# A nanobody against a bacterial sugar phosphate isomerase/epimerase

Our target was a bacterial sugar phosphate isomerase/epimerase, with this sequence: MEAASYINQFQSKIVCFYFDCGNIMEYGWPDHWIKILGTRIAKVHIKEYSRKIAEKQGRGAGYGVKLLEGDVNWPAVMKALDDIGYNNWTTIEQPGGDSAEGLKDLYNRLTKIHAS

The starting nanobody had this sequence: QVQLQESGGGLVQAGGSLRLSCAASGSSSPFDYMGWYRQAPGKQRELVAHSSIGGETDYADSVKGRFTISRDNAKNTVYLQMNSLKPEDTAVYYCNALEITDPYYRTFYWGQGTQVTVSS

A model of the two together, with the target as the first chain:
């Protein structure tokens, strides 16, 4: 399929500075896109997305899930980032992450993502 | 800009001890979480220990009873005391920190790593 090459030609200019793992789920698979974009990725945003919920309730509803509760393949994403040599800081987002309890939950889920 | 600098790594014989330090610069307040991860050649990076700003700690099962994490919030520094070291503990050890940068985003920083080598 020529779609990956075509998308790389157009999407590399849009994504080259900031790669959002959740947002990219509307356009494909984040681990595949990380391999395509390579070192063009300057910054990474860790965010979950559920295609299942989005298909039933609309695209915006897909963002309403916690890390590890959606359809992002985090082991594949982390391996892809490691394979391209990404070693920069990341930003992280999850629903309910602004309370003390929510921040603890976010950190615990993030540690599982990095351990996978 | 936040920077994390690890120190204290080196070569040690099995059964020995090392103390790692990670000093953070570029932040005026303590981080919500600081922790230690490690990565051996050909393996994925794994959590070793973490500490919340409130003093709650957690450890990987493989290091419980041997390693102790501690923080000095005034110096913005996290420590890892590693006792009873084993060859399996050989890895690059990375400091990490979690910071609240605005109401919606958290920022996760990594240090450059420090090598720990445990010989038999």

Every structure and binding outcome here is a computational prediction, and none came from an assay.

## The binder's loops

Let's begin in the binder's CDR3, with Y105M. Predicted binding was unchanged. Neither the starting design nor the mutant settled convincingly on the target, so there were no reliable contacts by which to compare tyrosine with methionine. The tyrosine stayed.

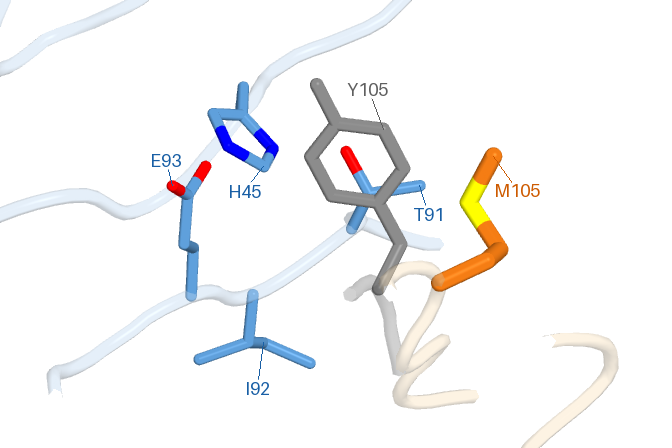
Y105M is shown with the old side chain in gray, the new one in orange, and target residues H45, T91, I92 and E93 in blue. In every panel, a dashed line is a polar contact in that particular model; a bond that most other predictions lack is treated as absent in the text.

Next came L98K, near the base of CDR3, and predicted affinity decreased. A hydrophobic side chain had become a charged one, but with neither version reliably placed, no contact could explain the loss.

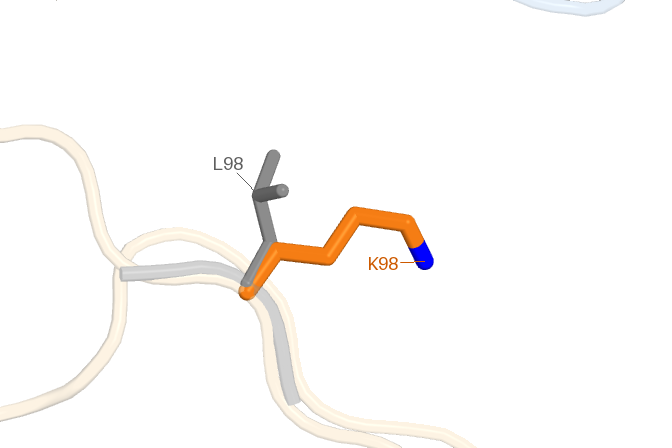
L98K is shown with the old binder laid onto the new pose and no target residue near enough to draw.

Y33V/H50L, in CDR1 and CDR2, was also predicted to impair binding. Both mutations traded a ring capable of hydrogen bonding for an aliphatic side chain. The binder's position remained uncertain, so we can't say which mattered.

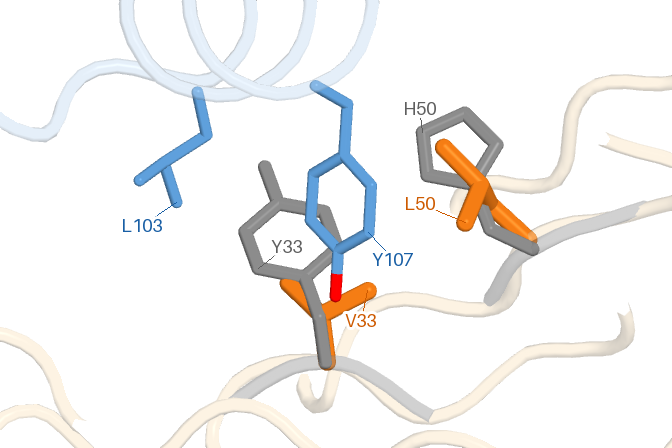
Y33V/H50L is shown near target L103 and Y107, with the old binder laid onto the new pose.

Back in CDR3, Y104E was predicted to be tolerated. This mutant could be placed on the target, though its glutamate only grazed target I92. Without a gain, the starting sequence remained the best design so far.

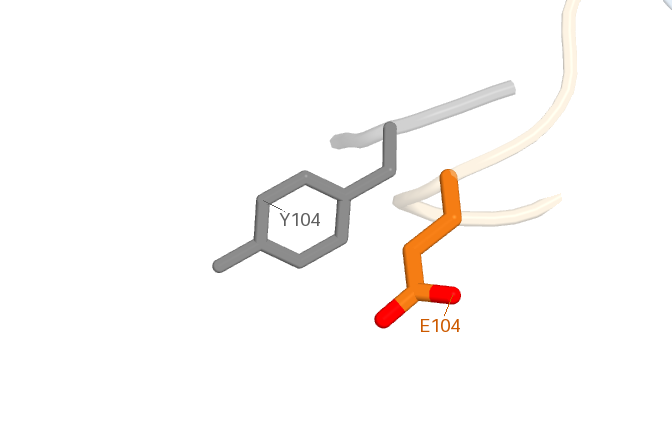
Y104E is shown with no target residue close enough to draw.

With I100G/D102S, again in CDR3, predicted binding improved, and both mutations were carried forward. The binder now had a defined position, yet neither new residue made a lasting contact with the target. Perhaps added flexibility or the loss of a negative charge helped the loop settle, but the contacts don't tell us.

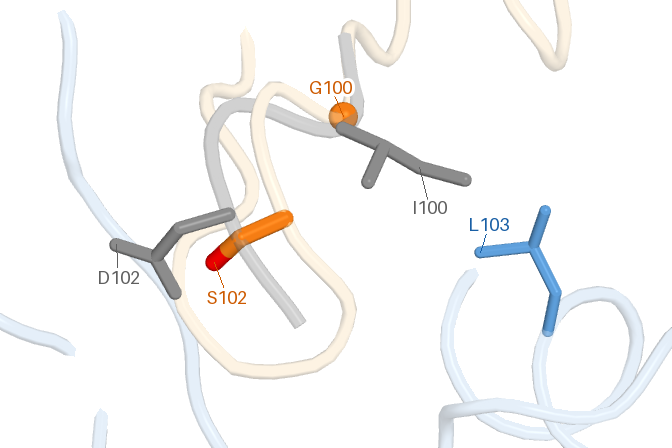
I100G/D102S is shown with target L103.

## CDR3 and the target's strand

T107I came next, and predicted affinity increased. The binder's threonine had rested against target W89, and isoleucine did the same. Both are beta-branched and suit an extended backbone, but isoleucine plausibly offered the tryptophan ring a better hydrophobic partner. Binder R106 also gained contact with target G97, and the mutation was kept.

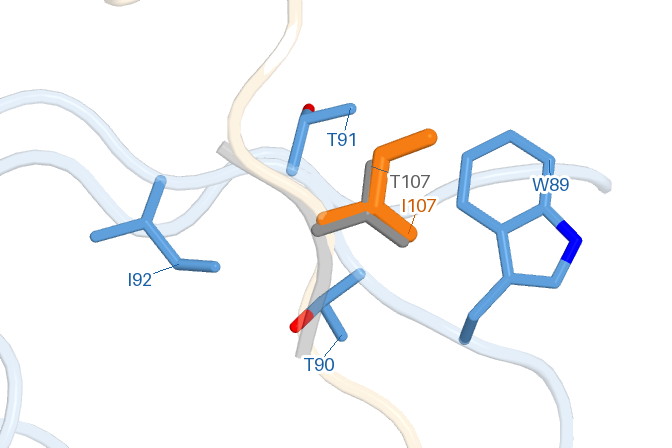
T107I is shown with target W89, T90, T91 and I92.

On either side of that isoleucine, R106A/F108Y was predicted to be advantageous, and it gave the best design so far. Notice what stayed: binder positions 106 and 108 kept their main-chain hydrogen bonds to target I92 and T90, respectively, as paired strands do.

Alanine gave up the arginine's contacts with target G97 and L103. Tyrosine still lay against target I92, L110 and H114 and added a hydrogen bond to H114, while losing contact with target Y107 and T111. Elsewhere, binder Y37 met target H114, and binder S102 and P103 gained backbone bonds to target D98 and G96. Because the mutations arrived together, neither can take the credit alone.

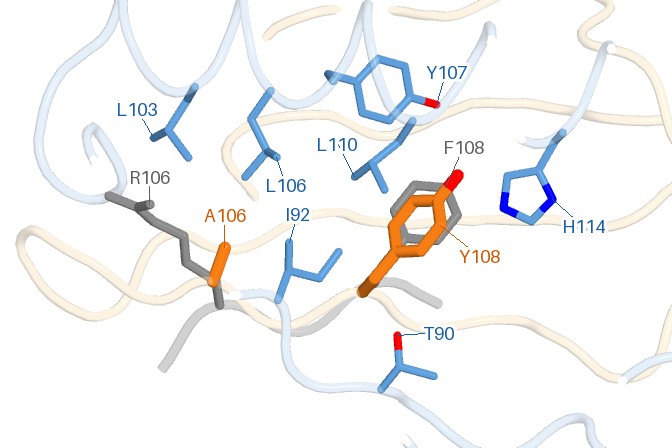
R106A/F108Y is shown with target T90, I92, L103, L106, Y107, L110 and H114.

Y105S/I107Y reduced predicted binding. Binder Y105 had leaned on target H45 and E93, whereas serine scarcely reached the surface. The new tyrosine at 107 touched target W89 and T91, but binder Y37 lost target H114. Either removing one ring or accommodating the other could have been the cost.

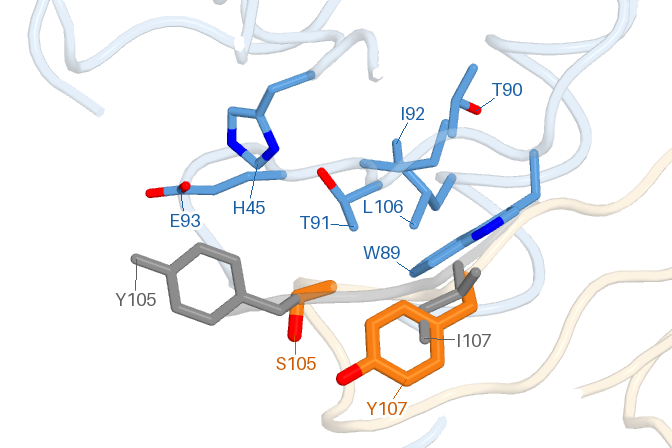
Y105S/I107Y is shown with target H45, W89, T91, E93 and their neighbours.

## Around the target's helix and strand

G35R/Y109A, in CDR1 and CDR3, was predicted to be severely damaging. Binder G35 had just brushed target Y107, and binder Y109 had lain against target W89. The mutant no longer docked convincingly. A charge beside the helix might have been unwelcome, or the aromatic partner for W89 might have been missed.

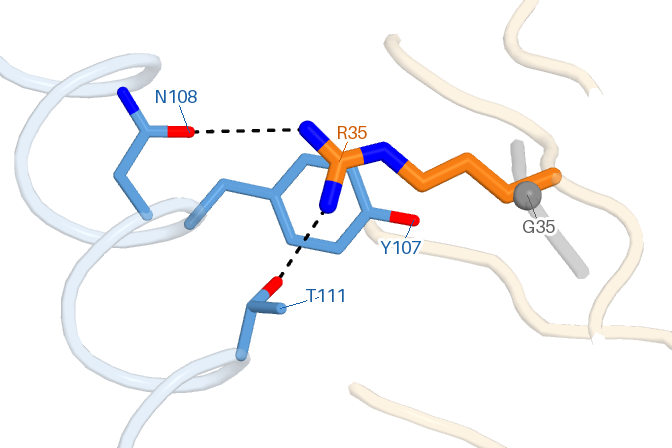
G35R is shown with target Y107, N108 and T111.

What about L98I? Predicted affinity decreased sharply. The binder's leucine had nestled against L106 and Y107 of the target's helix, and with isoleucine there was no dependable placement. The two are similarly hydrophobic, so shape probably mattered: isoleucine branches closer to the backbone.

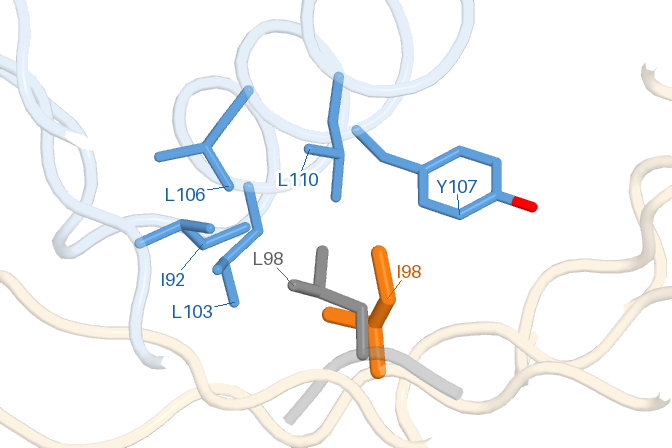
L98I is shown with target I92, L103, L106, Y107 and L110.

With A106M/Y108F, predicted binding was greatly reduced. These binder positions had paired with target I92 and T90, but the mutant's position became uncertain. Phenylalanine lacks the hydroxyl for a bond to target H114, although earlier designs had docked with it. That casts some suspicion on methionine, but arginine had also fitted at 106, so size alone is no explanation.

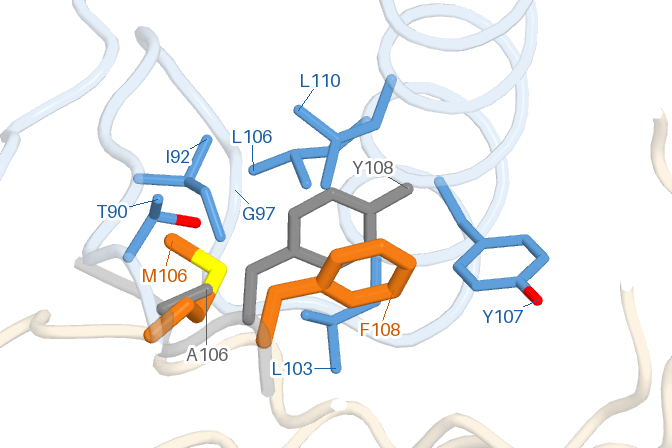
A106M/Y108F is shown with target T90, I92, G97, L103, L106, Y107 and L110.

Y104L/Y108A was predicted to impair binding. The backbone bonds to target Q94 and T90 survived, but position 104 lost target P95, and position 108 lost target I92, L110 and H114. Binder S102 also let go of target D98. A new contact between binder A106 and target L106 apparently did not make up for all this.

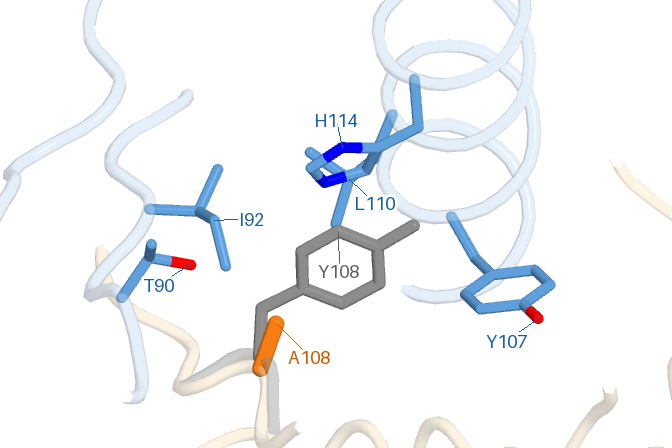
Y108A is shown with target T90, I92, Y107, L110 and H114.

Y104V, on its own, decreased predicted affinity. Valine kept neither the backbone bond to target Q94 nor the contact with P95, and only skimmed D98. Farther away, binder Y33 lost target L103, and binder N96 lost its hydrogen bond to target Y107. A beta-branched residue may have shifted this version of the loop unfavorably.

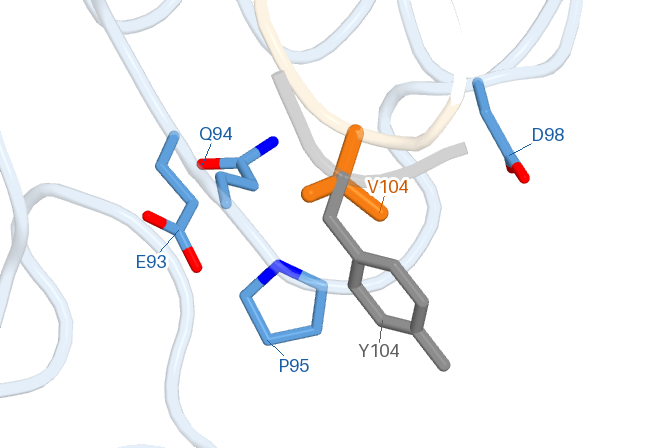
Y104V is shown with target E93, Q94, P95 and D98.

In CDR1, Y33E/G35Q was predicted to be highly damaging. Binder Y33 had spread across target L103, K104 and Y107, and the mutant had no trustworthy placement. You might expect glutamate to suit that lysine, but it would replace the ring's broad surface poorly. The glutamine at 35 may also have contributed.

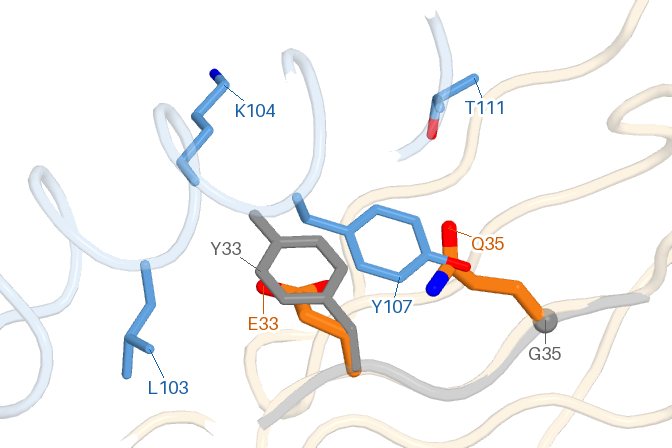
Y33E/G35Q is laid onto the earlier design's pose beside target L103, K104, Y107 and T111.

L98K then returned in this newer background, and predicted binding was strongly reduced. Leucine had sat against target L106 and Y107, while the lysine mutant could not be placed reliably. Burying a charge there would probably be costly, which also fits the earlier result for this mutation.

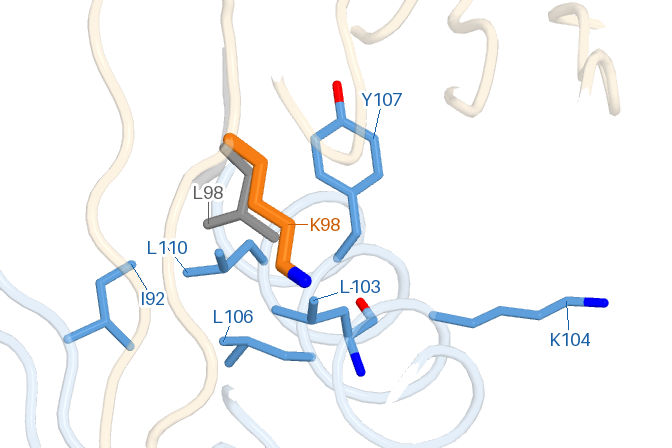
L98K is laid onto the earlier design's pose beside target I92, L103, K104, L106, Y107 and L110.

G35W left predicted binding essentially unchanged. Where glycine had hardly reached the helix, tryptophan covered target Y107, L110, T111 and H114 and hydrogen-bonded to T111. Binder Y37 and L47 found new partners too. However, binder H50 lost target Y107, and binder E56 lost its salt bridge to target K104. The interface seems to have made room by trading contacts, and glycine was retained.

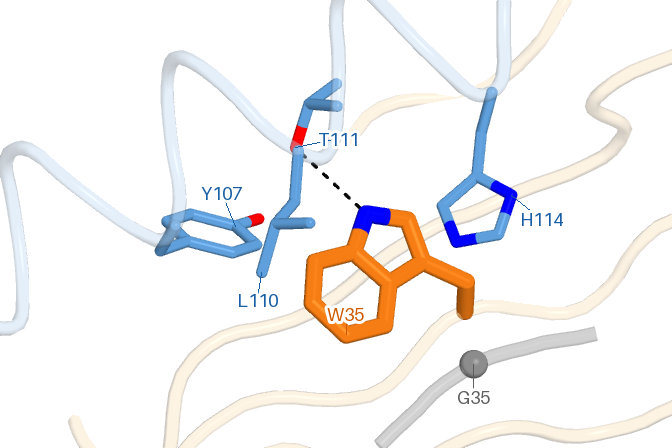
G35W is shown with target Y107, L110, T111 and H114, with the old binder laid onto the new pose.

## Along CDR3 and across to CDR2

Next came P103G/Y104K/Y108A, all in CDR3. It was predicted to improve binding over the best design so far and was carried forward.

The contacts don't readily explain this. Binder positions 103 and 104 gave up backbone bonds to target G96, G97 and Q94, and the lysine only lightly touched target I92 and E93. Binder A108 kept just its backbone bond to target T90. Binder L98 gained target L103 and binder Y105 gained target T91, but other helix contacts disappeared. Perhaps glycine relaxed the loop, or lysine suited the nearby glutamate. Remember that Y108A had accompanied a loss when paired with Y104L, so we can't credit the alanine itself.

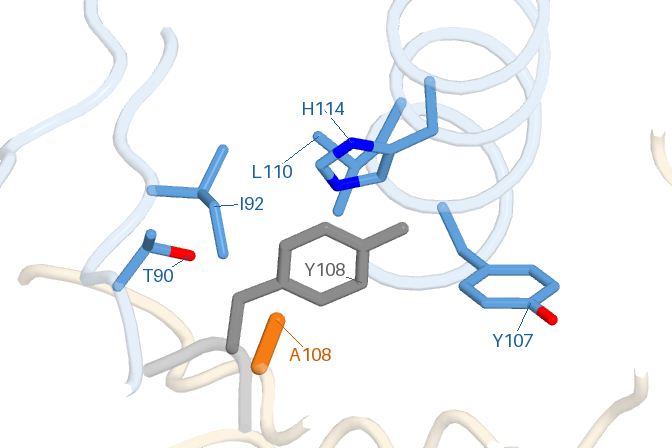
Y108A is shown with target T90, I92, Y107, L110 and H114.

With L98M/Y105R, predicted affinity decreased. Methionine kept the leucine's contacts with target L103 and Y107 and added L106. Arginine lost target T91 but reached H45 and formed a salt bridge with E93. These added contacts don't account for a loss, though ordering long, flexible side chains may have cost more than it returned.

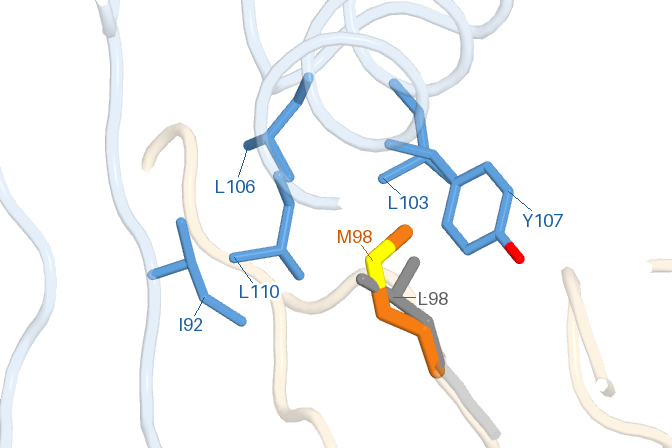
L98M is shown with target I92, L103, L106, Y107 and L110.

In CDR2, D58Y was predicted to be advantageous, and it was kept. Neither aspartate nor tyrosine touched the target consistently, so the effect was probably indirect. The gains appeared in the binder's framework: Y37 hydrogen-bonded to target H114, R45 formed a salt bridge with target D82, and L47 settled against target T111.

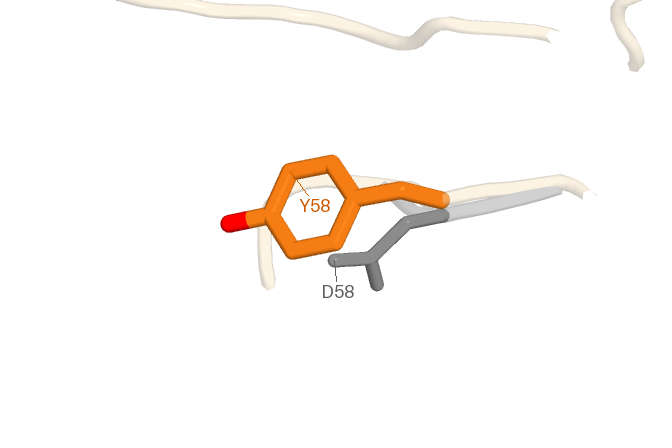
D58Y is shown with no target residue within drawing distance.

## The whole interface

That mutant was the best overall, with predicted binding greatly improved over the start. Relative to the starting sequence, it carried D58Y/I100G/D102S/P103G/Y104K/R106A/T107I/F108A.

Here is its sequence: QVQLQESGGGLVQAGGSLRLSCAASGSSSPFDYMGWYRQAPGKQRELVAHSSIGGETYYADSVKGRFTISRDNAKNTVYLQMNSLKPEDTAVYYCNALEGTSGKYAIAYWGQGTQVTVSS

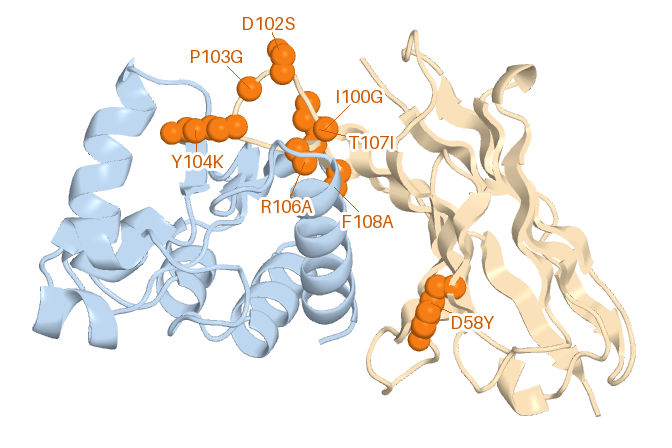
The final complex is shown with the target in pale blue, the binder in pale orange, and side chains that differ from the start as orange spheres.

So what did this target want from a binder? First, the predictions favored a CDR3 running alongside its strand, with binder positions 106 and 108 bonded through the backbone to target I92 and T90. Alanine sufficed at both in the final loop. Hydrophobic I107 and aromatic Y109 of the binder met target W89, binder Y105 lay on target T91, and binder K104 ended in a salt bridge with target E93.

Second, they favored covering the helix around target L103 and Y107, with leucine at binder position 98 and rings at 33 and 50. Binder L47 met target T111, and binder Y37 and W110 met target H114. Complementary charges paired binder E56 with target K104, and binder R45 with target D82. The favored combinations also had small residues at binder positions 100, 102 and 103 and tyrosine at 58, despite little direct contact.

The predictions argued against replacing binder L98, even with isoleucine, and against valine at 104. Mutants that removed binder Y33 or Y109, or put serine or arginine at 105, also had reduced predicted binding, though each carried another mutation. Above all, extra contacts did not reliably increase predicted affinity, so each side chain had to be judged together with the loop around it.